User: The target is antibiotic biosynthesis monooxygenase from Actinomycetes.

Target sequence: MVVFVNRLVLTGSAAELEQRYAKVADFMRAQDGIIRYRLLRSRKDPSVYFNVAEWTDQERFDRALKDPRFRSLLAPVLEVVTGEPYVTDVVLAGEAVQVG

Starting binder: GLSEEEKARLKEEMKEAYERFEEEVERIAEELYRAAEEAEENGDEAKAEELRRLITRLYIYLLEYFFAYQKILRLLQ

All structures and binding outcomes here are computed predictions, not laboratory measurements.

What does Y33K+T56I do to the binder as a first step?

Expert: Predicted affinity decreases. The binder trades an aromatic ring for a positive charge in helix 1 and loses a hydroxyl in helix 2. Neither version is placed reliably on the target, so contacts offer no explanation. The starting design remains the parent, the best design so far on which each step builds.

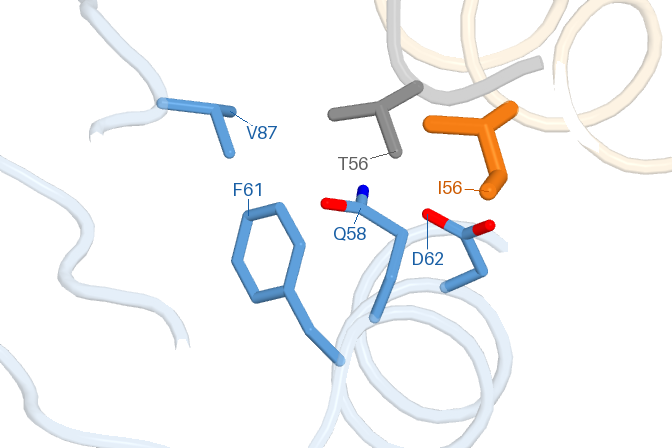
Binder replacement T56I, with the old side chain in gray, the new one in orange, and target Q58, F61, D62 and V87 in blue. Throughout, dashed lines are the polar contacts of just the one model drawn; some don't hold up in repeat predictions, and the text doesn't count them.

User: What about F67H+Q70Y?

Expert: Predicted affinity stays about the same, and the parent is kept. Helix 2 gets a smaller, more polar ring at 67 and a new ring at 70, but how it meets the target remains uncertain.

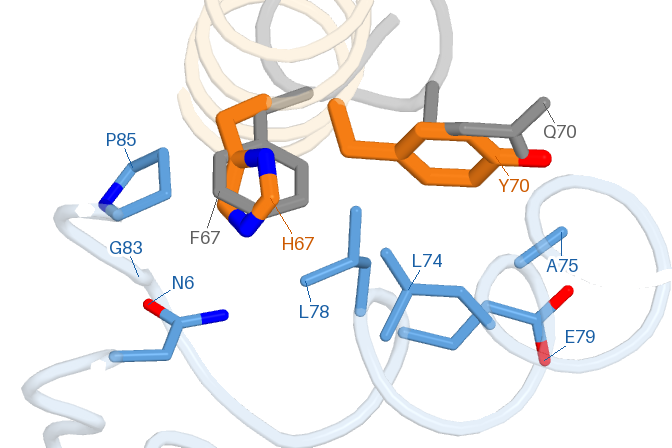
Binder F67H+Q70Y with target residues including L74, A75, L78 and P85.

User: How does I60Q+F66Y fare?

Expert: It decreases predicted affinity and is dropped. Both replacements add polar groups to hydrophobic positions in helix 2. Such groups can be costly to bury, though without a dependable pose that is only a guess.

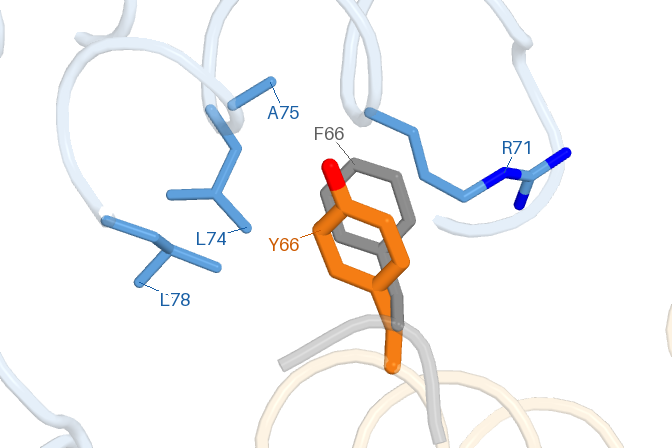
Binder F66Y with target R71, L74, A75 and L78.

User: And R52N+Y59K?

Expert: Predicted affinity decreases here too. Helix 2 loses a positive charge at 52 and gains one in place of the ring at 59. The modelled complexes are too uncertain to say which matters.

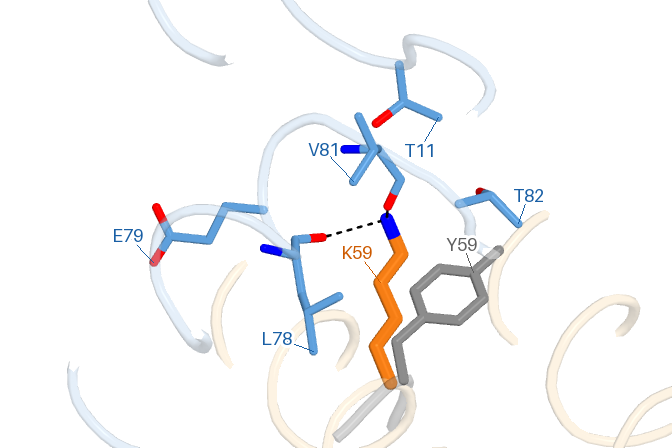
Binder Y59K, with the old binder laid onto the new pose, and target T11, L78, E79, V81 and T82.

User: What happens with R52G+R74H?

Expert: There is little change in predicted affinity, so the parent stands. Helix 2 gives up two arginines and takes on a glycine, which generally favors helices less. The binder still has no settled position.

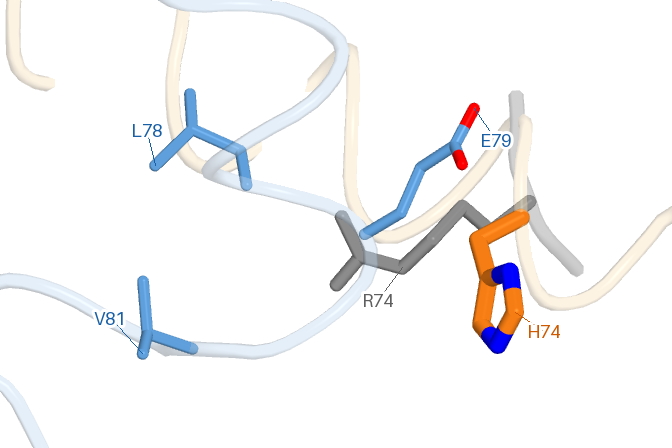
Binder R74H with target L78, E79 and V81.

User: What does I60T+F66E do?

Expert: Predicted affinity decreases. Two hydrophobic side chains in helix 2 become a small polar one and an acid. These positions may prefer nonpolar groups, but there are no trustworthy contacts to confirm it.

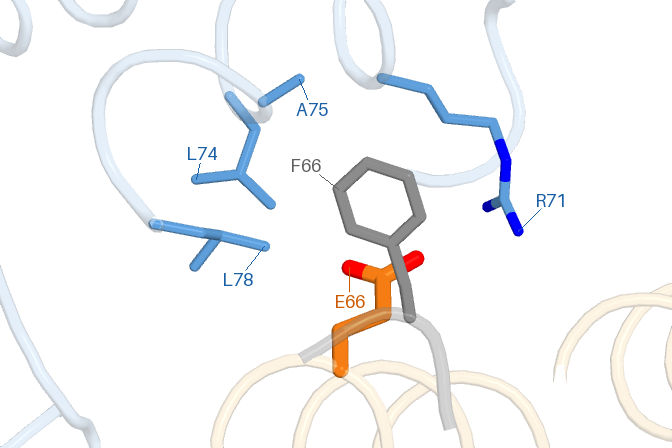
Binder F66E with target R71, L74, A75 and L78.

User: How about E22D+R53F?

Expert: This pair decreases predicted affinity. It shortens an acid in helix 1 and exchanges a charge for an aromatic ring in helix 2. With the binder's placement unresolved, the cause is unclear.

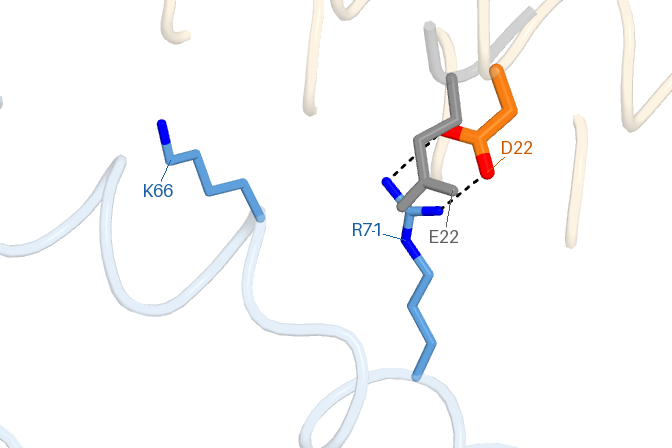
Binder E22D with target K66 and R71.

User: And Y18D+E26T?

Expert: Predicted affinity is essentially unchanged, and the pair is not kept. Helix 1 swaps a ring for an acid at 18 and loses an acid at 26, with no clear binding mode before or after.

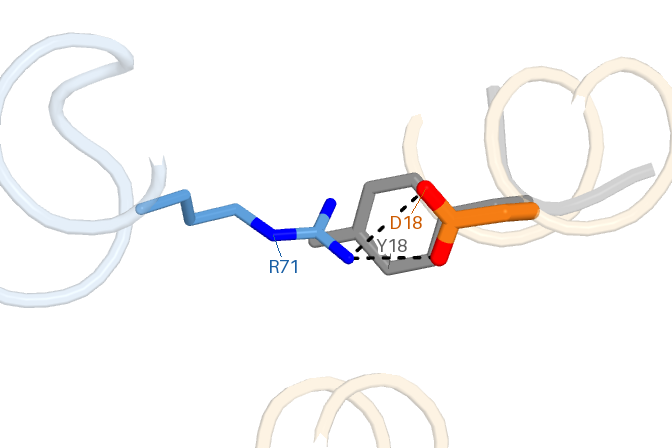
Binder Y18D with target R71.

User: What comes of Y18V+I60P?

Expert: A decrease in predicted affinity. Proline lacks the backbone hydrogen bond donor that a helix uses, so it may distort helix 2. Neither complex is reliable enough to separate that from the loss of the ring in helix 1.

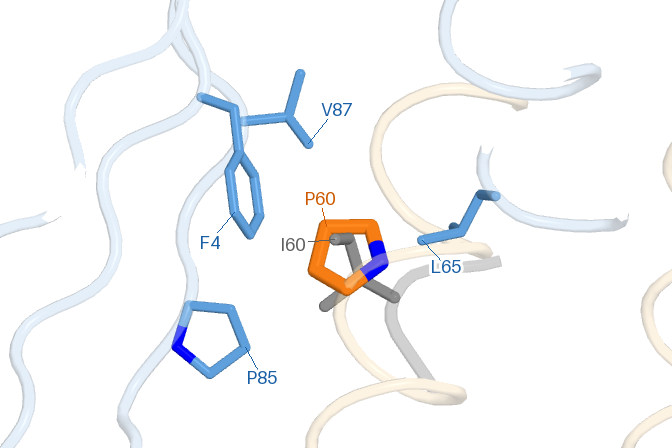
Binder I60P with target F4, L65, P85 and V87.

User: What about E22Y+T56W?

Expert: Predicted affinity decreases. Each helix receives a bulky aromatic in place of a smaller polar side chain. Crowding is conceivable, but the uncertain poses cannot establish it.

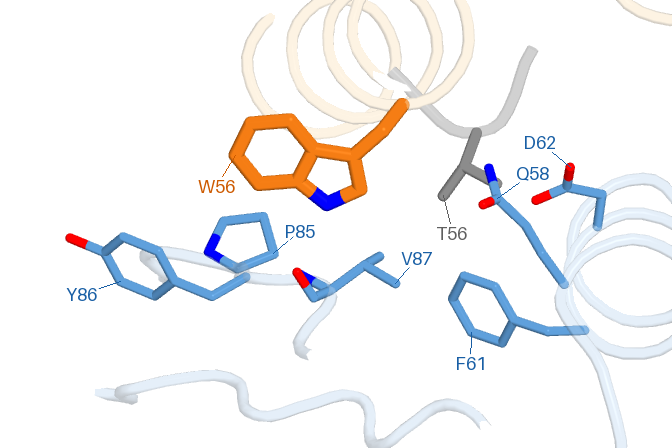
Binder T56W with target residues including Q58, F61, D62 and V87.

User: How does Y18F+E64R turn out?

Expert: Predicted affinity holds roughly level, so the starting design is still the parent. Unlike the parent, this variant is placed well enough to read its contacts. Binder F18 in helix 1 rests against target R71, and binder R64 in helix 2 just grazes target P85, without any evident benefit.

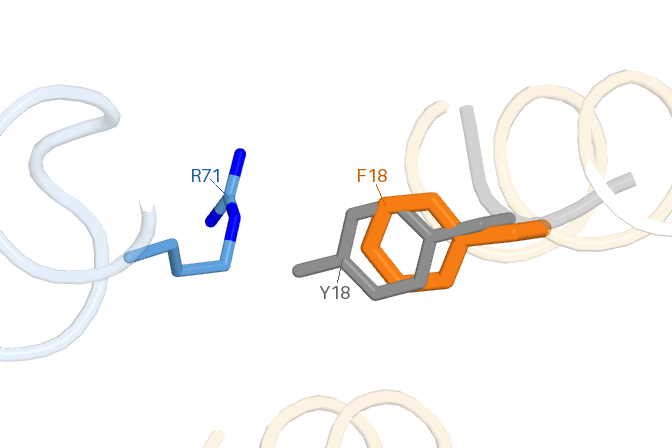
Binder Y18F with target R71.

User: And L63V+F66L?

Expert: This step decreases predicted affinity. Both helix 2 side chains stay hydrophobic but shrink, suggesting that size or shape matters too. No convincing pose is available to check that reading.

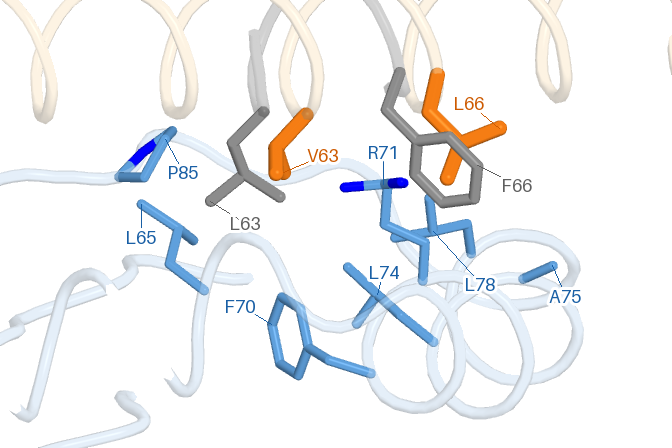
Binder L63V+F66L with target residues including L65, F70, R71 and L78.

User: What does R52Q+F67T give?

Expert: About the same predicted affinity, and the parent stays. Helix 2 loses a charge and a large ring in favor of neutral polar groups, and its position on the target remains in doubt.

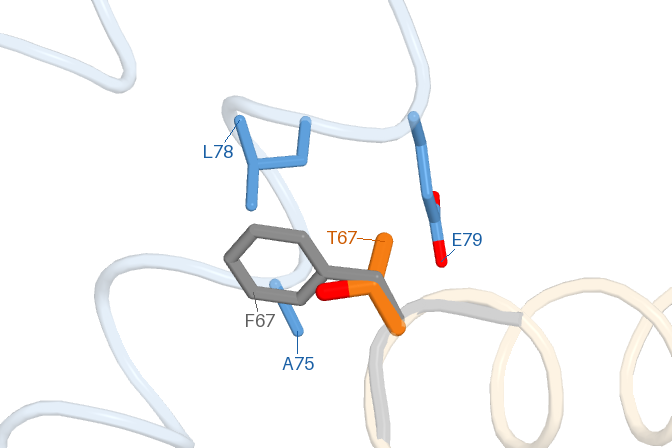
Binder F67T, with the old binder laid onto the new pose, and target A75, L78 and E79.

User: What happens with I28A+I60M?

Expert: Predicted affinity increases greatly, and this becomes the parent. The previously uncertain binder now takes a defined position. Its M60, in helix 2, nestles against target F4, F61, L65, P85, Y86 and V87, while its A28, in helix 1, makes no consistent contact.

Methionine is unbranched and flexible, so it plausibly fits this hydrophobic patch better than isoleucine. That would also fit the decreases with polar glutamine and threonine and rigid proline at 60. Still, A28 could help indirectly through the binder's fold, and the two replacements are not tested separately.

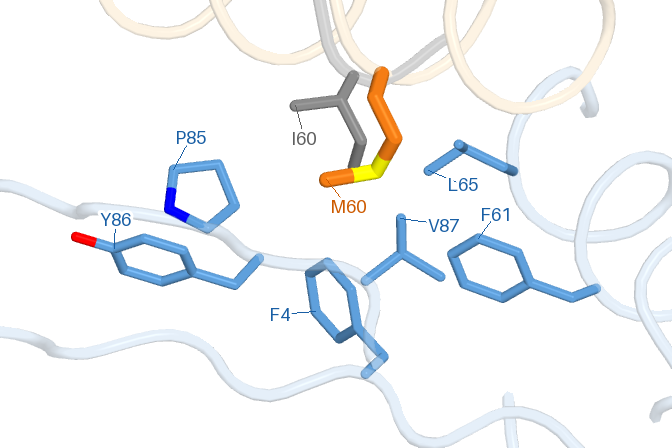
Binder I60M with target F4, F61, L65, P85, Y86 and V87.

User: On that parent, what does E64R+F67I do?

Expert: Predicted affinity increases, and both helix 2 replacements are carried forward. Binder E64 simply lies against target P85, whereas R64 keeps that contact and adds a hydrogen bond to the P85 backbone. Arginine can donate to a carbonyl oxygen, which charged glutamate cannot.

Binder I67 retains the contacts of F67 with target L78 and P85 but gives up N6, L74 and G83, so the ring seems dispensable. The new hydrogen bond may contribute, though E64R brings no gain alongside Y18F in the starting design.

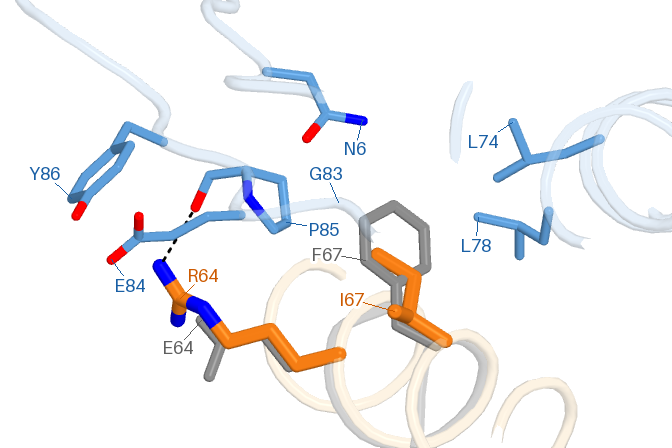
Binder E64R+F67I with target residues including N6, L74, L78, G83 and P85.

User: How about E22D+T56N?

Expert: Predicted affinity decreases sharply, and the parent is retained. In helix 1, binder D22 preserves the salt bridge that E22 makes with target R71. In helix 2, binder N56 still hydrogen bonds to target D62, but it leans on target Q58 instead of F61 and V87. Binder M60 also loses touch with target L65.

The lost packing is the likelier cause, since threonine offers a methyl group beside its hydroxyl and asparagine has none. A cost from the shorter acid cannot be excluded.

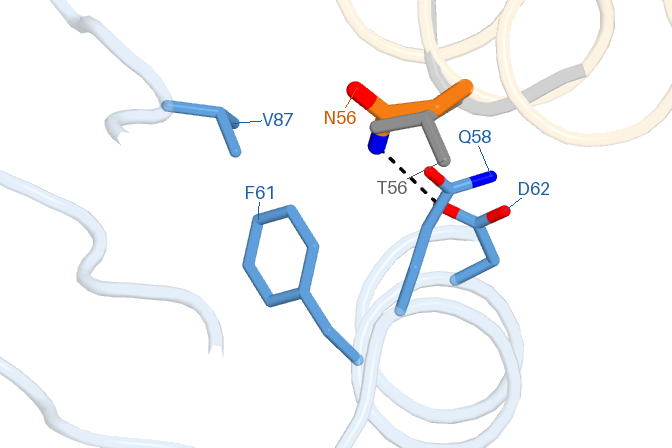
Binder T56N with target Q58, F61, D62 and V87.

User: And T56N+F66E?

Expert: There is a large decrease in predicted affinity, and the binder can no longer be placed with confidence. In the parent, T56 touches target F61 and V87 and hydrogen bonds to D62, while binder F66 lies against target R71, L74, A75 and L78. An acid probably suits that mostly nonpolar surface poorly, even with R71 nearby, but T56N may account for much of the loss.

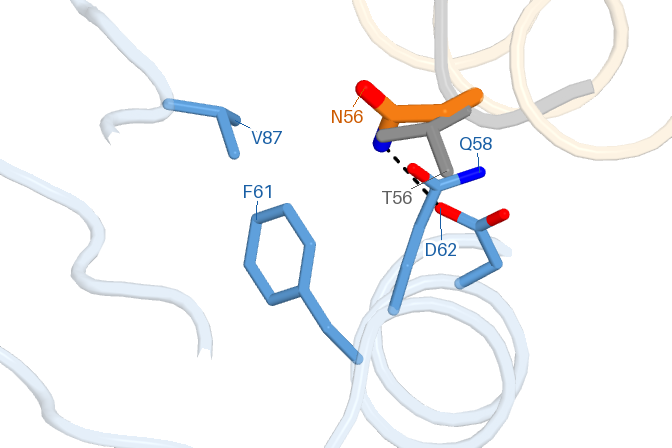
Binder T56N shown with target Q58, F61, D62 and V87.

User: What does I55L+I72R do?

Expert: It increases predicted affinity and gives a new parent. Both positions are in helix 2. Binder L55 only brushes target D62, as I55 does, and neither side chain at 72 has a lasting target contact.

Elsewhere, binder T56 gains a hydrogen bond to target Q58, and binder I67 now reaches target G83. The replaced residues' own contacts do not explain the gain, which may come from a small shift in how the helix sits.

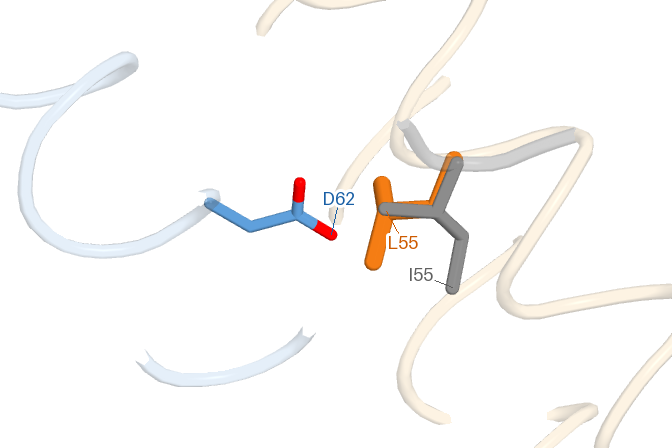
Binder I55L with target D62.

User: What about F66M+Q70L?

Expert: Predicted affinity decreases steeply, so neither replacement is kept. Both helix 2 positions keep their partners: target R71, A75 and L78 for 66, and A75 and L78 for 70.

The differences lie elsewhere. Binder Y18 loses its hydrogen bond to target R71, binder M60 parts from target F61, and binder L63 from target L65. A new salt bridge from binder E26 to target R71 and a contact from binder R74 to target T11 apparently do not compensate. The rigid F66 ring may help seat the whole interface, although Q70L could share responsibility.

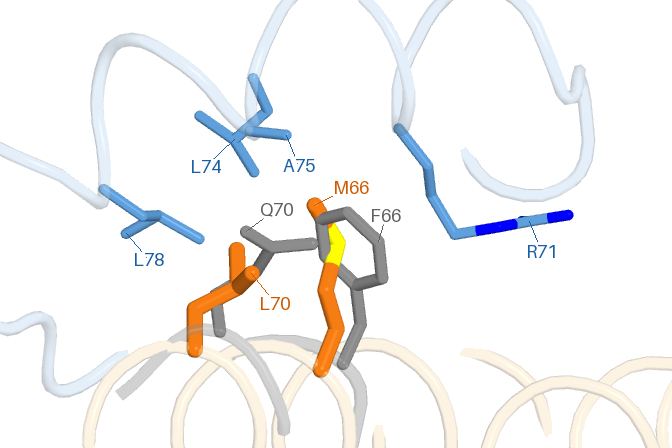
Binder F66M+Q70L with target R71, L74, A75 and L78.

User: Which design is best overall?

Expert: The one carrying I28A+I55L+I60M+E64R+F67I+I72R. Its predicted affinity is far above that of the start, and its interface is modelled with confidence.

Final binder: GLSEEEKARLKEEMKEAYERFEEEVERAAEELYRAAEEAEENGDEAKAEELRRLLTRLYMYLLRYFIAYQKRLRLLQ

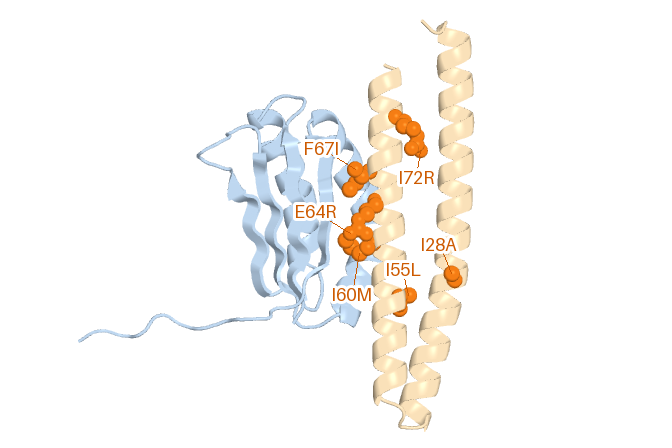
The whole final complex, with the target in pale blue, the binder in pale orange, and side chains that differ from the start as orange spheres.

User: What does this target want from a binder?

Expert: The predictions favor a helix with a hydrophobic face bordered by polar contacts. Because all replacements come in pairs, preferences at single positions are inferences.

At the center, they favor a flexible hydrophobic side chain, binder M60, on the target patch around F4, F61 and V87, flanked by binder Y59 and L63 against target L65. Binder T56 combines small size, nonpolar packing and hydrogen bonds to target Q58 and D62. Binder F66 supplies a nonpolar ring against target R71, A75 and L78, with binder I67 and Q70 also covering L78.

Around that face, binder R64 donates a hydrogen bond to the target P85 backbone, binder R53 pairs with target D89, and binder Y18 and E22 hold target R71 through a hydrogen bond and a salt bridge.

In the binder, the predictions argue against glutamine, threonine or proline at 60, against isoleucine, tryptophan or asparagine at 56, and against tyrosine, glutamate, leucine or methionine in place of F66.